User: The target is an SRPBCC domain-containing protein from Bacteroidota, possibly a single domain of it.

Target sequence: MQLTEFTKIEHFHVPAKKVYSSWLNSNKHSEMTGGEAEIEPKINSEFTAWDGYISGKIIELEEDHLIVMQWRTDEFDEEDEDSLVTIQLTPTEDGCELTLIHQNIPANQPDYNIGWTEHYFKPMKEYFQS

Starting nanobody, numbered sequentially along the chain: QVKLEESGGGLVQAGRSLRLSCAASEHDDSIRALGWFRQAPGKERESVAVIKVLKGTTSYADSVKGRFTISRDNAKKTLYLQMNSLKPEDTAVYYCAARYYPRGKFGSWGQGTQVTVSS

Predicted complex (target, then binder):
């Protein structure tokens, strides 16, 4: 089994605190993406997103700055370990910069690199621009 | 979303076999899971079998494991459910369903086909 990883960088025209709090709020996360999410800002809590397609556990939080999650989808095999998703938020003059690092992705998965853009960042940009 | 049409239902004696088919109206690359569901009179609809498109991984309800087999044809346009050793409790309307990436819930449903198993 060969593991993969990638990094993505995206800019938003809202403060880091708004991105952070919206990610960790069930209703706002659901509105942002258009898929149902259940998540709270609590270390070791389990979460779901995209109607349960995504599931995982929050393993580290730094308010307005860092979210680290064990992360898997329905495409993972039962024996696959969870992947790791790190979201870093850095304030900028015009909003914030989000760095996403996705590590430990098992073999034979959808292209999550494209998936993050299409199903998270694009809808998030629309959500925060209104 | 694609249109799904089930066929192959009918009246069959217990212990016999039946094969259901589900045809999709068009190809959709975002379909990542296909499944068979059933609803017996007076009961909630339940999952019977699911196949994941990318890896071909299958899963089954405990009540049908070892008796039913979900599969797809070479063209990946038709979904099948082979139902062996049928029992009266398998009597239900059977539905074909598709789940679209990145959703975790099935979003397209056929109108159903009746399977009646008599003793």
């Amino acid at each position: 089994m060969q593991l993969t990883e990638f990094t993505k960088i995206e800019h938003f025209h809202v403060p880091a605190k708004k991105v952070y709090s919206s990610w960790l709020n069930s209703n706002k996360h659901s509105e942002m993406t258009g898929g149902e999410a259940e998540i709270e800002p609590k270390i070791n809590s389990e979460f779901t997103a995209w109607d349960g397609y995504i599931s995982g556990k929050i393993i580290e939080l730094e308010e307005d700055h860092l979210i680290v999650m064990q992360w898997r989808t329905d495409e993972f095999d039962e024996e696959d370990e969870d992947s790791l998703v790190t979201i870093q938020l850095t304030p900028t003059e015009d909003g914030c910069e989000l760095t996403l690092i996705h590590q430990n992705i098992p073999a034979n998965q959808p292209d999550y690199n494209i998936g993050w853009t299409e199903h998270y960042f694009k809808p998030m940009k629309e959500y925060f621009q209104s | 979303q694609v249109k799904l049409e089930e066929s192959g239902g009918g009246l069959v004696q217990a212990g016999r076999s039946l094969r259901l088919s589900c045809a999709a109206s068009e190809h959709d690359d975002s379909i990542r899971a296909l499944g068979w569901f059933r609803q017996a009179p007076g009961k909630e609809r339940e999952s019977v079998a699911v196949i994941k498109v990318l890896k071909g991984t299958t899963s089954y309800a405990d009540s049908v494991k070892g008796r039913f087999t979900i599969s797809r044809d070479n063209a990946k346009k038709t979904l099948y459910l082979q139902m062996n050793s049928l029992k009266p409790e398998d009597t239900a309307v059977y539905y074909c369903a598709a789940r679209y990436y990145p959703r975790g819930k099935f979003g397209s449903w056929g109108q159903g086909t009746q399977v009646t198993v008599s003793s």

Advisor: Every structure and binding outcome here is a computed prediction, and none is an assay measurement.

User: What happens when the nanobody takes Lys52Tyr, Arg103Val and Lys105Asp?

Advisor: Predicted binding is sharply reduced, and no reliable pose emerges. Originally, Lys52 in the CDR2 loop hydrogen-bonds to the backbone of target Asp74. In CDR3, Arg103 forms a salt bridge with target Asp51, lies against Trp50 and hydrogen-bonds to the Gly34 backbone, while Lys105 touches Asp51. Removing so much positive charge beside acidic loops may be the cost.

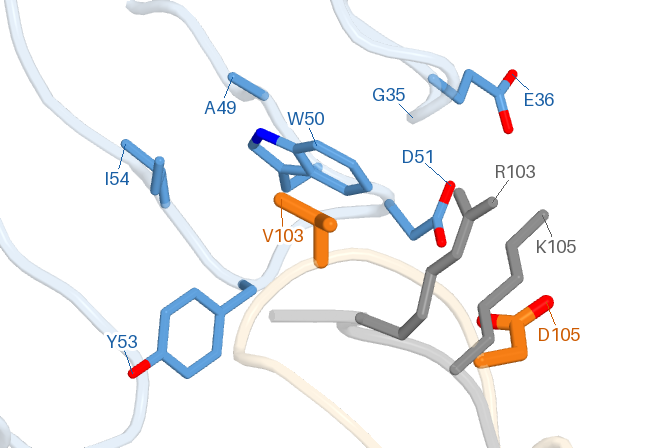
Arg103Val and Lys105Asp are overlaid on the earlier pose near target Trp50 and Asp51, with old side chains gray, new ones orange and target residues blue. Dashes in these pictures mark polar contacts in a single prediction; a bond that most other predictions lack is treated as absent in the text.

User: What about Leu54Pro, Arg99Trp and Tyr101Trp?

Advisor: Predicted binding is greatly reduced, with no dependable pose. In the incumbent, the best design so far, Leu54 grazes target Glu75, Arg99 pairs with Asp74, and Tyr101 rests on Tyr53 and His119. Tryptophan cannot replace a salt bridge, and proline might distort CDR2.

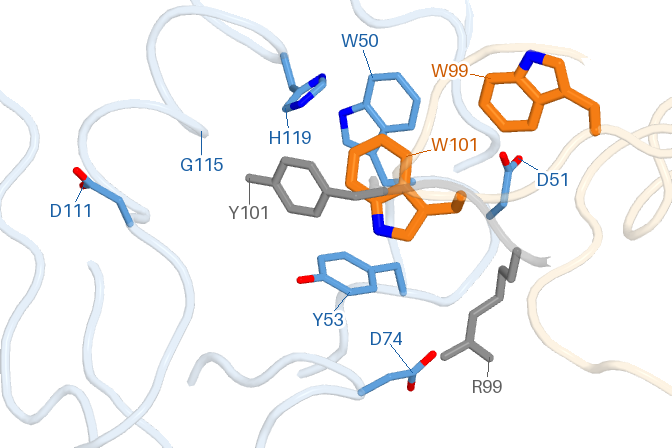
Tyr101Trp and Arg99Trp are shown with target Tyr53, Asp74 and His119.

User: How do Gly104Leu and Lys105Glu fare?

Advisor: They leave predicted binding much reduced. The incumbent's Gly104 shares a backbone hydrogen bond with target Trp50, and Lys105 sits against Asp51. The swaps add bulk and reverse a charge there, but the new pose is too uncertain to show which matters.

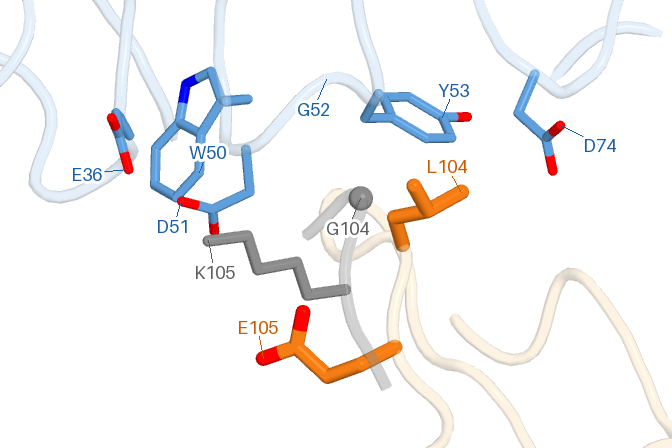
Gly104Leu and Lys105Glu appear with target Trp50, Asp51 and Tyr53.

User: And Gly104Leu with Thr57Val?

Advisor: Again, predicted binding is strongly reduced, without a trustworthy pose. Thr57 in CDR2 has no lasting target contact, so suspicion falls on leucine disturbing the backbone bond to target Trp50, at least in this sequence.

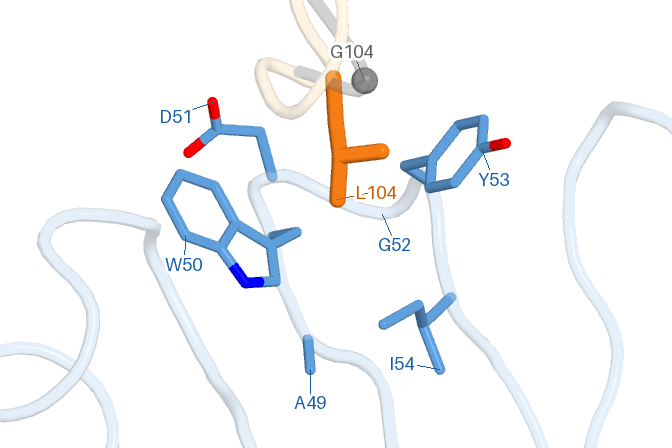
Gly104Leu is laid onto the earlier pose near target Trp50 and Gly52.

User: Suppose Gly104Leu comes with Lys105Thr?

Advisor: Predicted binding is heavily reduced here too, and the pose is unresolved. Threonine puts no negative charge beside target Asp51, so repulsion at binder position 105 seems insufficient to explain these losses. Their common feature is Leu104.

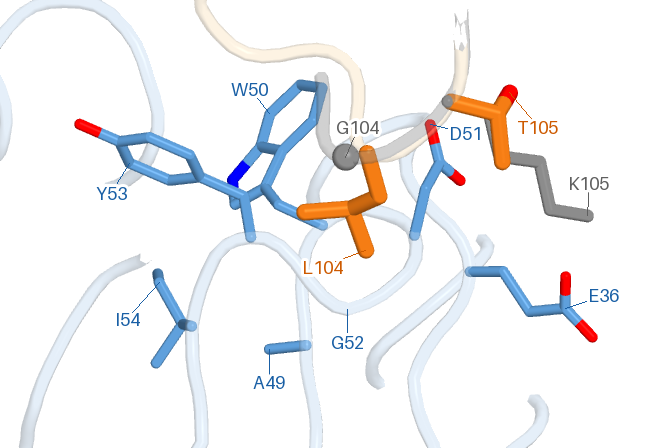
Gly104Leu and Lys105Thr are superimposed on the earlier pose by target Trp50 and Asp51.

User: What do Arg32His, Leu54Ala and Gly104Asp do?

Advisor: The design has far reduced predicted binding and no convincing pose. Arg32, in CDR1, only brushes target Glu75 and Pro110, and Leu54's contact is similarly faint. Asp104 would bring a negative charge near target Asp51, a plausible liability.

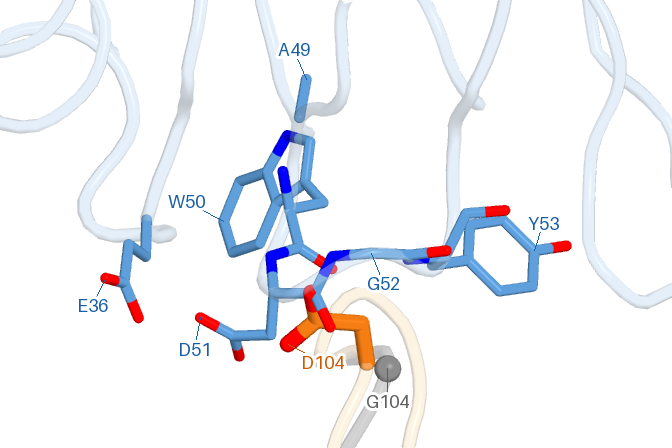
Gly104Asp is overlaid on the earlier pose near target Trp50 and Asp51.

User: How about Arg99Asn with Tyr101Arg?

Advisor: Predicted binding is steeply reduced, and the nanobody cannot be placed reliably. Asparagine gives up the charge pairing with target Asp74, while arginine probably substitutes poorly for a ring against Tyr53 and His119.

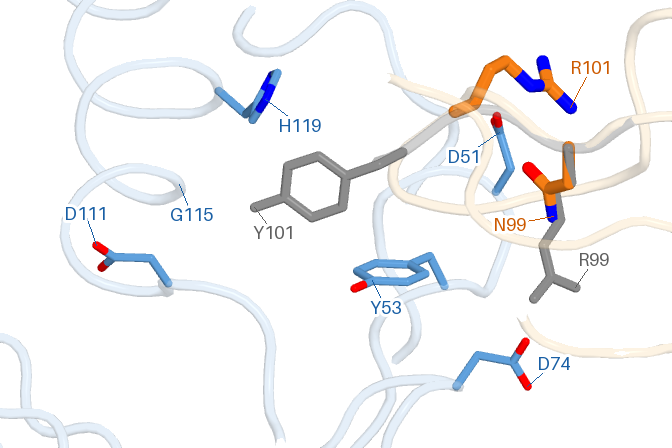
Tyr101Arg and Arg99Asn are set on the earlier pose with target Tyr53, Asp74 and His119.

User: What comes of Tyr101Gly and Pro102Tyr?

Advisor: Predicted binding is reduced by a wide margin, with no settled pose. The incumbent's Pro102 nestles against target Trp50 and His119. Shifting the tyrosine along and introducing glycine may both spoil that fit and loosen CDR3.

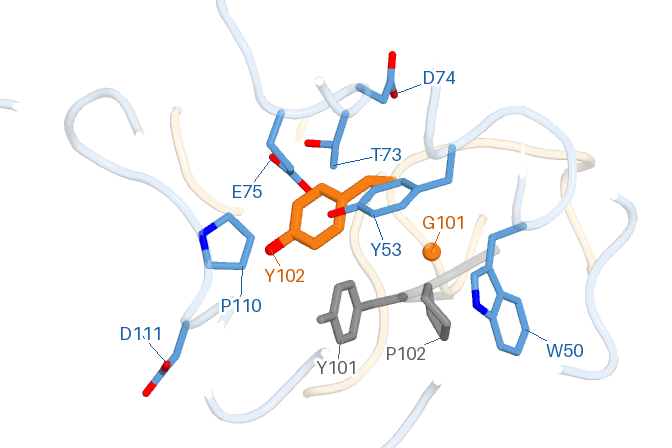
Pro102Tyr and Tyr101Gly are overlaid on the earlier pose near target Trp50 and Tyr53.

User: And Arg99Glu, Pro102Tyr and Arg103Phe together?

Advisor: These give severely reduced predicted binding and no credible pose. The salt bridges to target Asp74 and Asp51 become impossible, Glu99 may repel Asp74, and the proline against Trp50 is gone. Any of these could contribute.

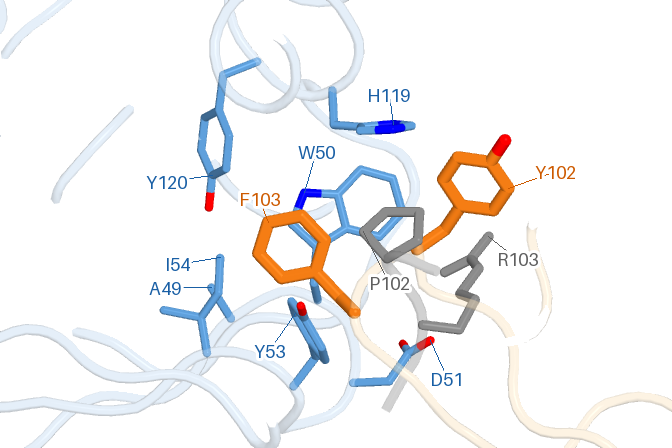
Arg103Phe and Pro102Tyr are placed on the earlier pose by target Trp50, Asp51 and His119.

User: What is the effect of Leu54Ala, Lys55Gly and Pro102Arg?

Advisor: Predicted binding is greatly reduced, leaving the pose uncertain. Lys55 in CDR2 normally pairs with target Asp77 and hydrogen-bonds to the Glu75 backbone. Glycine has no side chain to offer, and arginine may fit badly in place of the compact Pro102. The starting nanobody remains the incumbent.

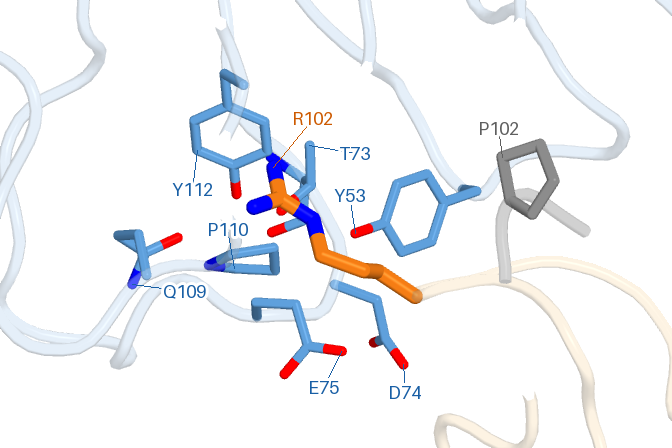
Pro102Arg is overlaid on the earlier pose near target Tyr53, Asp74 and Glu75.

User: What about Arg32Met, Gly104Leu and Lys105Glu?

Advisor: Predicted binding is improved, and this becomes the incumbent. Met32 packs against target Glu75 and Pro110, which arginine only skimmed. Leu104 trades the backbone bond to Trp50 for contact with Gly52, Tyr53 and Asp74, while Glu105 has no stable partner. Binder Leu54 also gains target Gln109, and binder Tyr101 gains Tyr112 and Gly115.

The same CDR3 pair fares badly without Arg32Met, so methionine makes the difference in this combination. Its flexible, nonpolar side chain may suit Pro110 and let the loops settle differently.

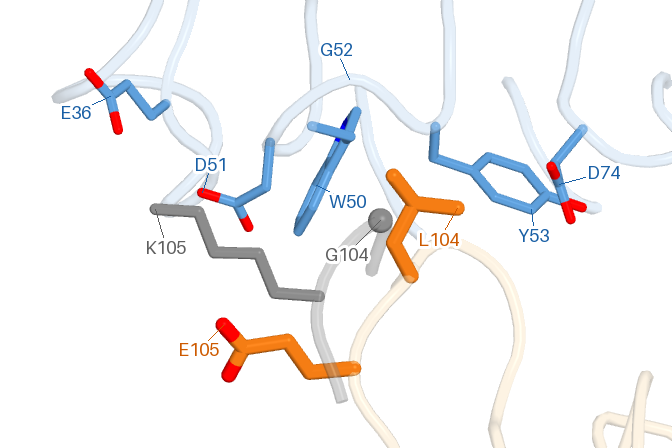
Gly104Leu and Lys105Glu are shown with target Gly52, Tyr53 and Asp74.

User: On that incumbent, what do Val53Thr and Glu105Asp do?

Advisor: They bring improved predicted binding, and both carry forward. Neither binder position holds a steady target contact before or after, and Arg103 loses its hydrogen bond to the target's Gly34 backbone. The contacts do not explain this gain.

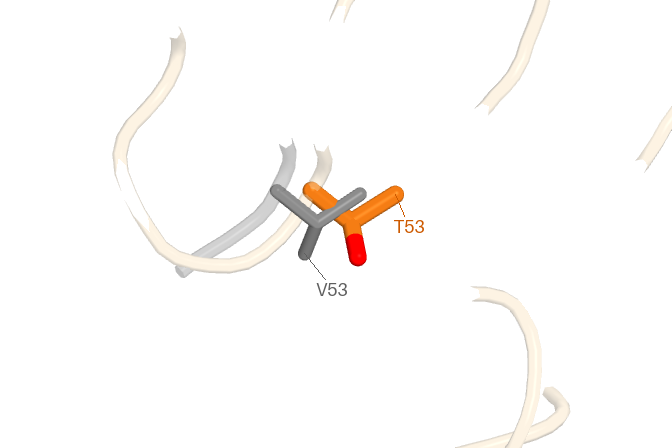
Val53Thr is shown, with no target residue near enough to draw.

User: How does a design with Met32Phe, Arg99Trp and Leu104Phe fare?

Advisor: Its predicted binding is drastically reduced, with no reliable pose, so the incumbent stays. Arg99 there bridges to target Asp74 and Glu75, which tryptophan cannot do. Rigid rings may also crowd the places where Met32 meets target Pro110 and Leu104 meets Tyr53.

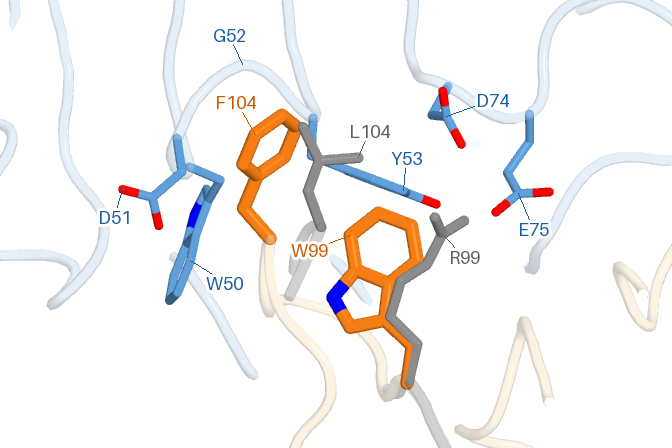
Leu104Phe and Arg99Trp are overlaid on the earlier pose near target Tyr53, Asp74 and Glu75.

User: And Leu54Ile with Leu104Thr?

Advisor: Predicted binding is improved, making this the new incumbent. Ile54 keeps target Gln109 and Pro110 and adds Asn108. Thr104 keeps Tyr53 and exchanges Gly52 and Asp74 for Asp51, although binder Lys52 and Arg99 lose their salt bridges to Asp74. Broader CDR2 packing or a smaller, polar residue beside Asp51 could be responsible.

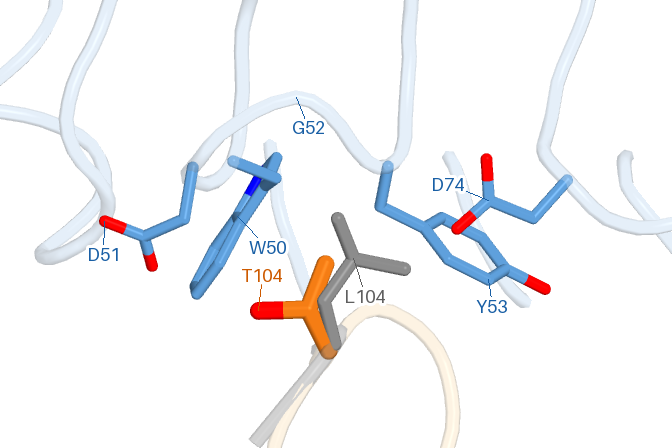
Leu104Thr is shown with target Asp51, Tyr53 and Asp74.

User: What happens with Pro102Val and Thr104Ile?

Advisor: Predicted binding is sharply reduced and the pose becomes unreliable, so neither swap is kept. Pro102 lies against target Trp50, Tyr53 and His119, and valine lacks its backbone constraint. Isoleucine removes the hydroxyl of Thr104 near target Asp51. Since leucine can be accommodated there, losing proline is the likelier cause.

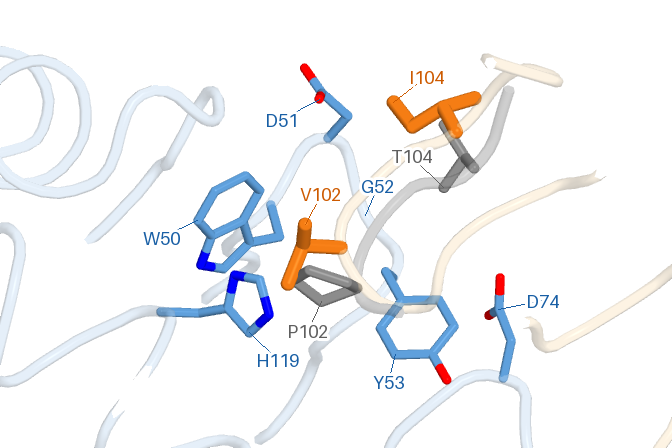
Pro102Val and Thr104Ile are laid onto the earlier pose near target Trp50, Tyr53 and His119.

User: Which design is best overall?

Advisor: It is the one carrying Arg32Met, Val53Thr, Leu54Ile, Gly104Thr and Lys105Asp. Its predicted binding is greatly improved over the start, with moderate confidence in the interface.

Final sequence: QVKLEESGGGLVQAGRSLRLSCAASEHDDSIMALGWFRQAPGKERESVAVIKTIKGTTSYADSVKGRFTISRDNAKKTLYLQMNSLKPEDTAVYYCAARYYPRTDFGSWGQGTQVTVSS

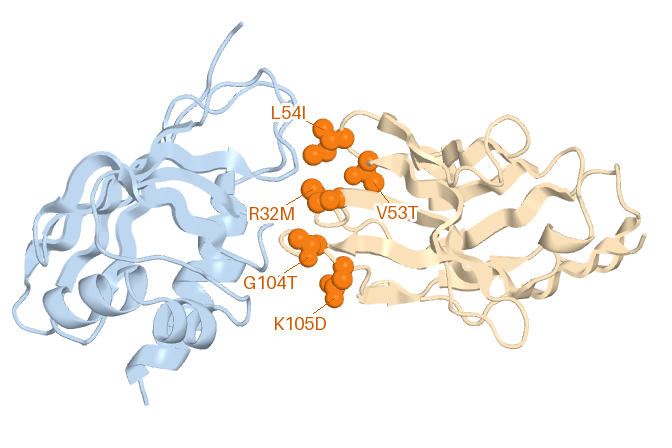
The final complex shows the target pale blue, the binder pale orange and the changed side chains as orange spheres.

User: What does this target want from a binder?

Advisor: The predictions favor a ring-rich CDR3 core, with Tyr101 against target Tyr53, Pro110, Tyr112, Gly115 and His119, and Pro102 against Trp50, Tyr53 and His119. Arg103 adds packing on Trp50. Nonpolar Met32 and Ile54 suit the area around target Pro110, and a modest side chain such as Thr104 fits by Asp51 and Tyr53.

They also favor basic residues facing the target's acidic loop: Lys52 at the Asp74 backbone, Lys55 at Asp77 and Arg99 at Glu75. Position 105 can be acidic when Met32 is present.

The predictions argue against replacing Tyr101 or Pro102, stripping those basic residues, or introducing Leu104 while Arg32 remains. Every design combines several swaps, so these are patterns rather than rules for single residues.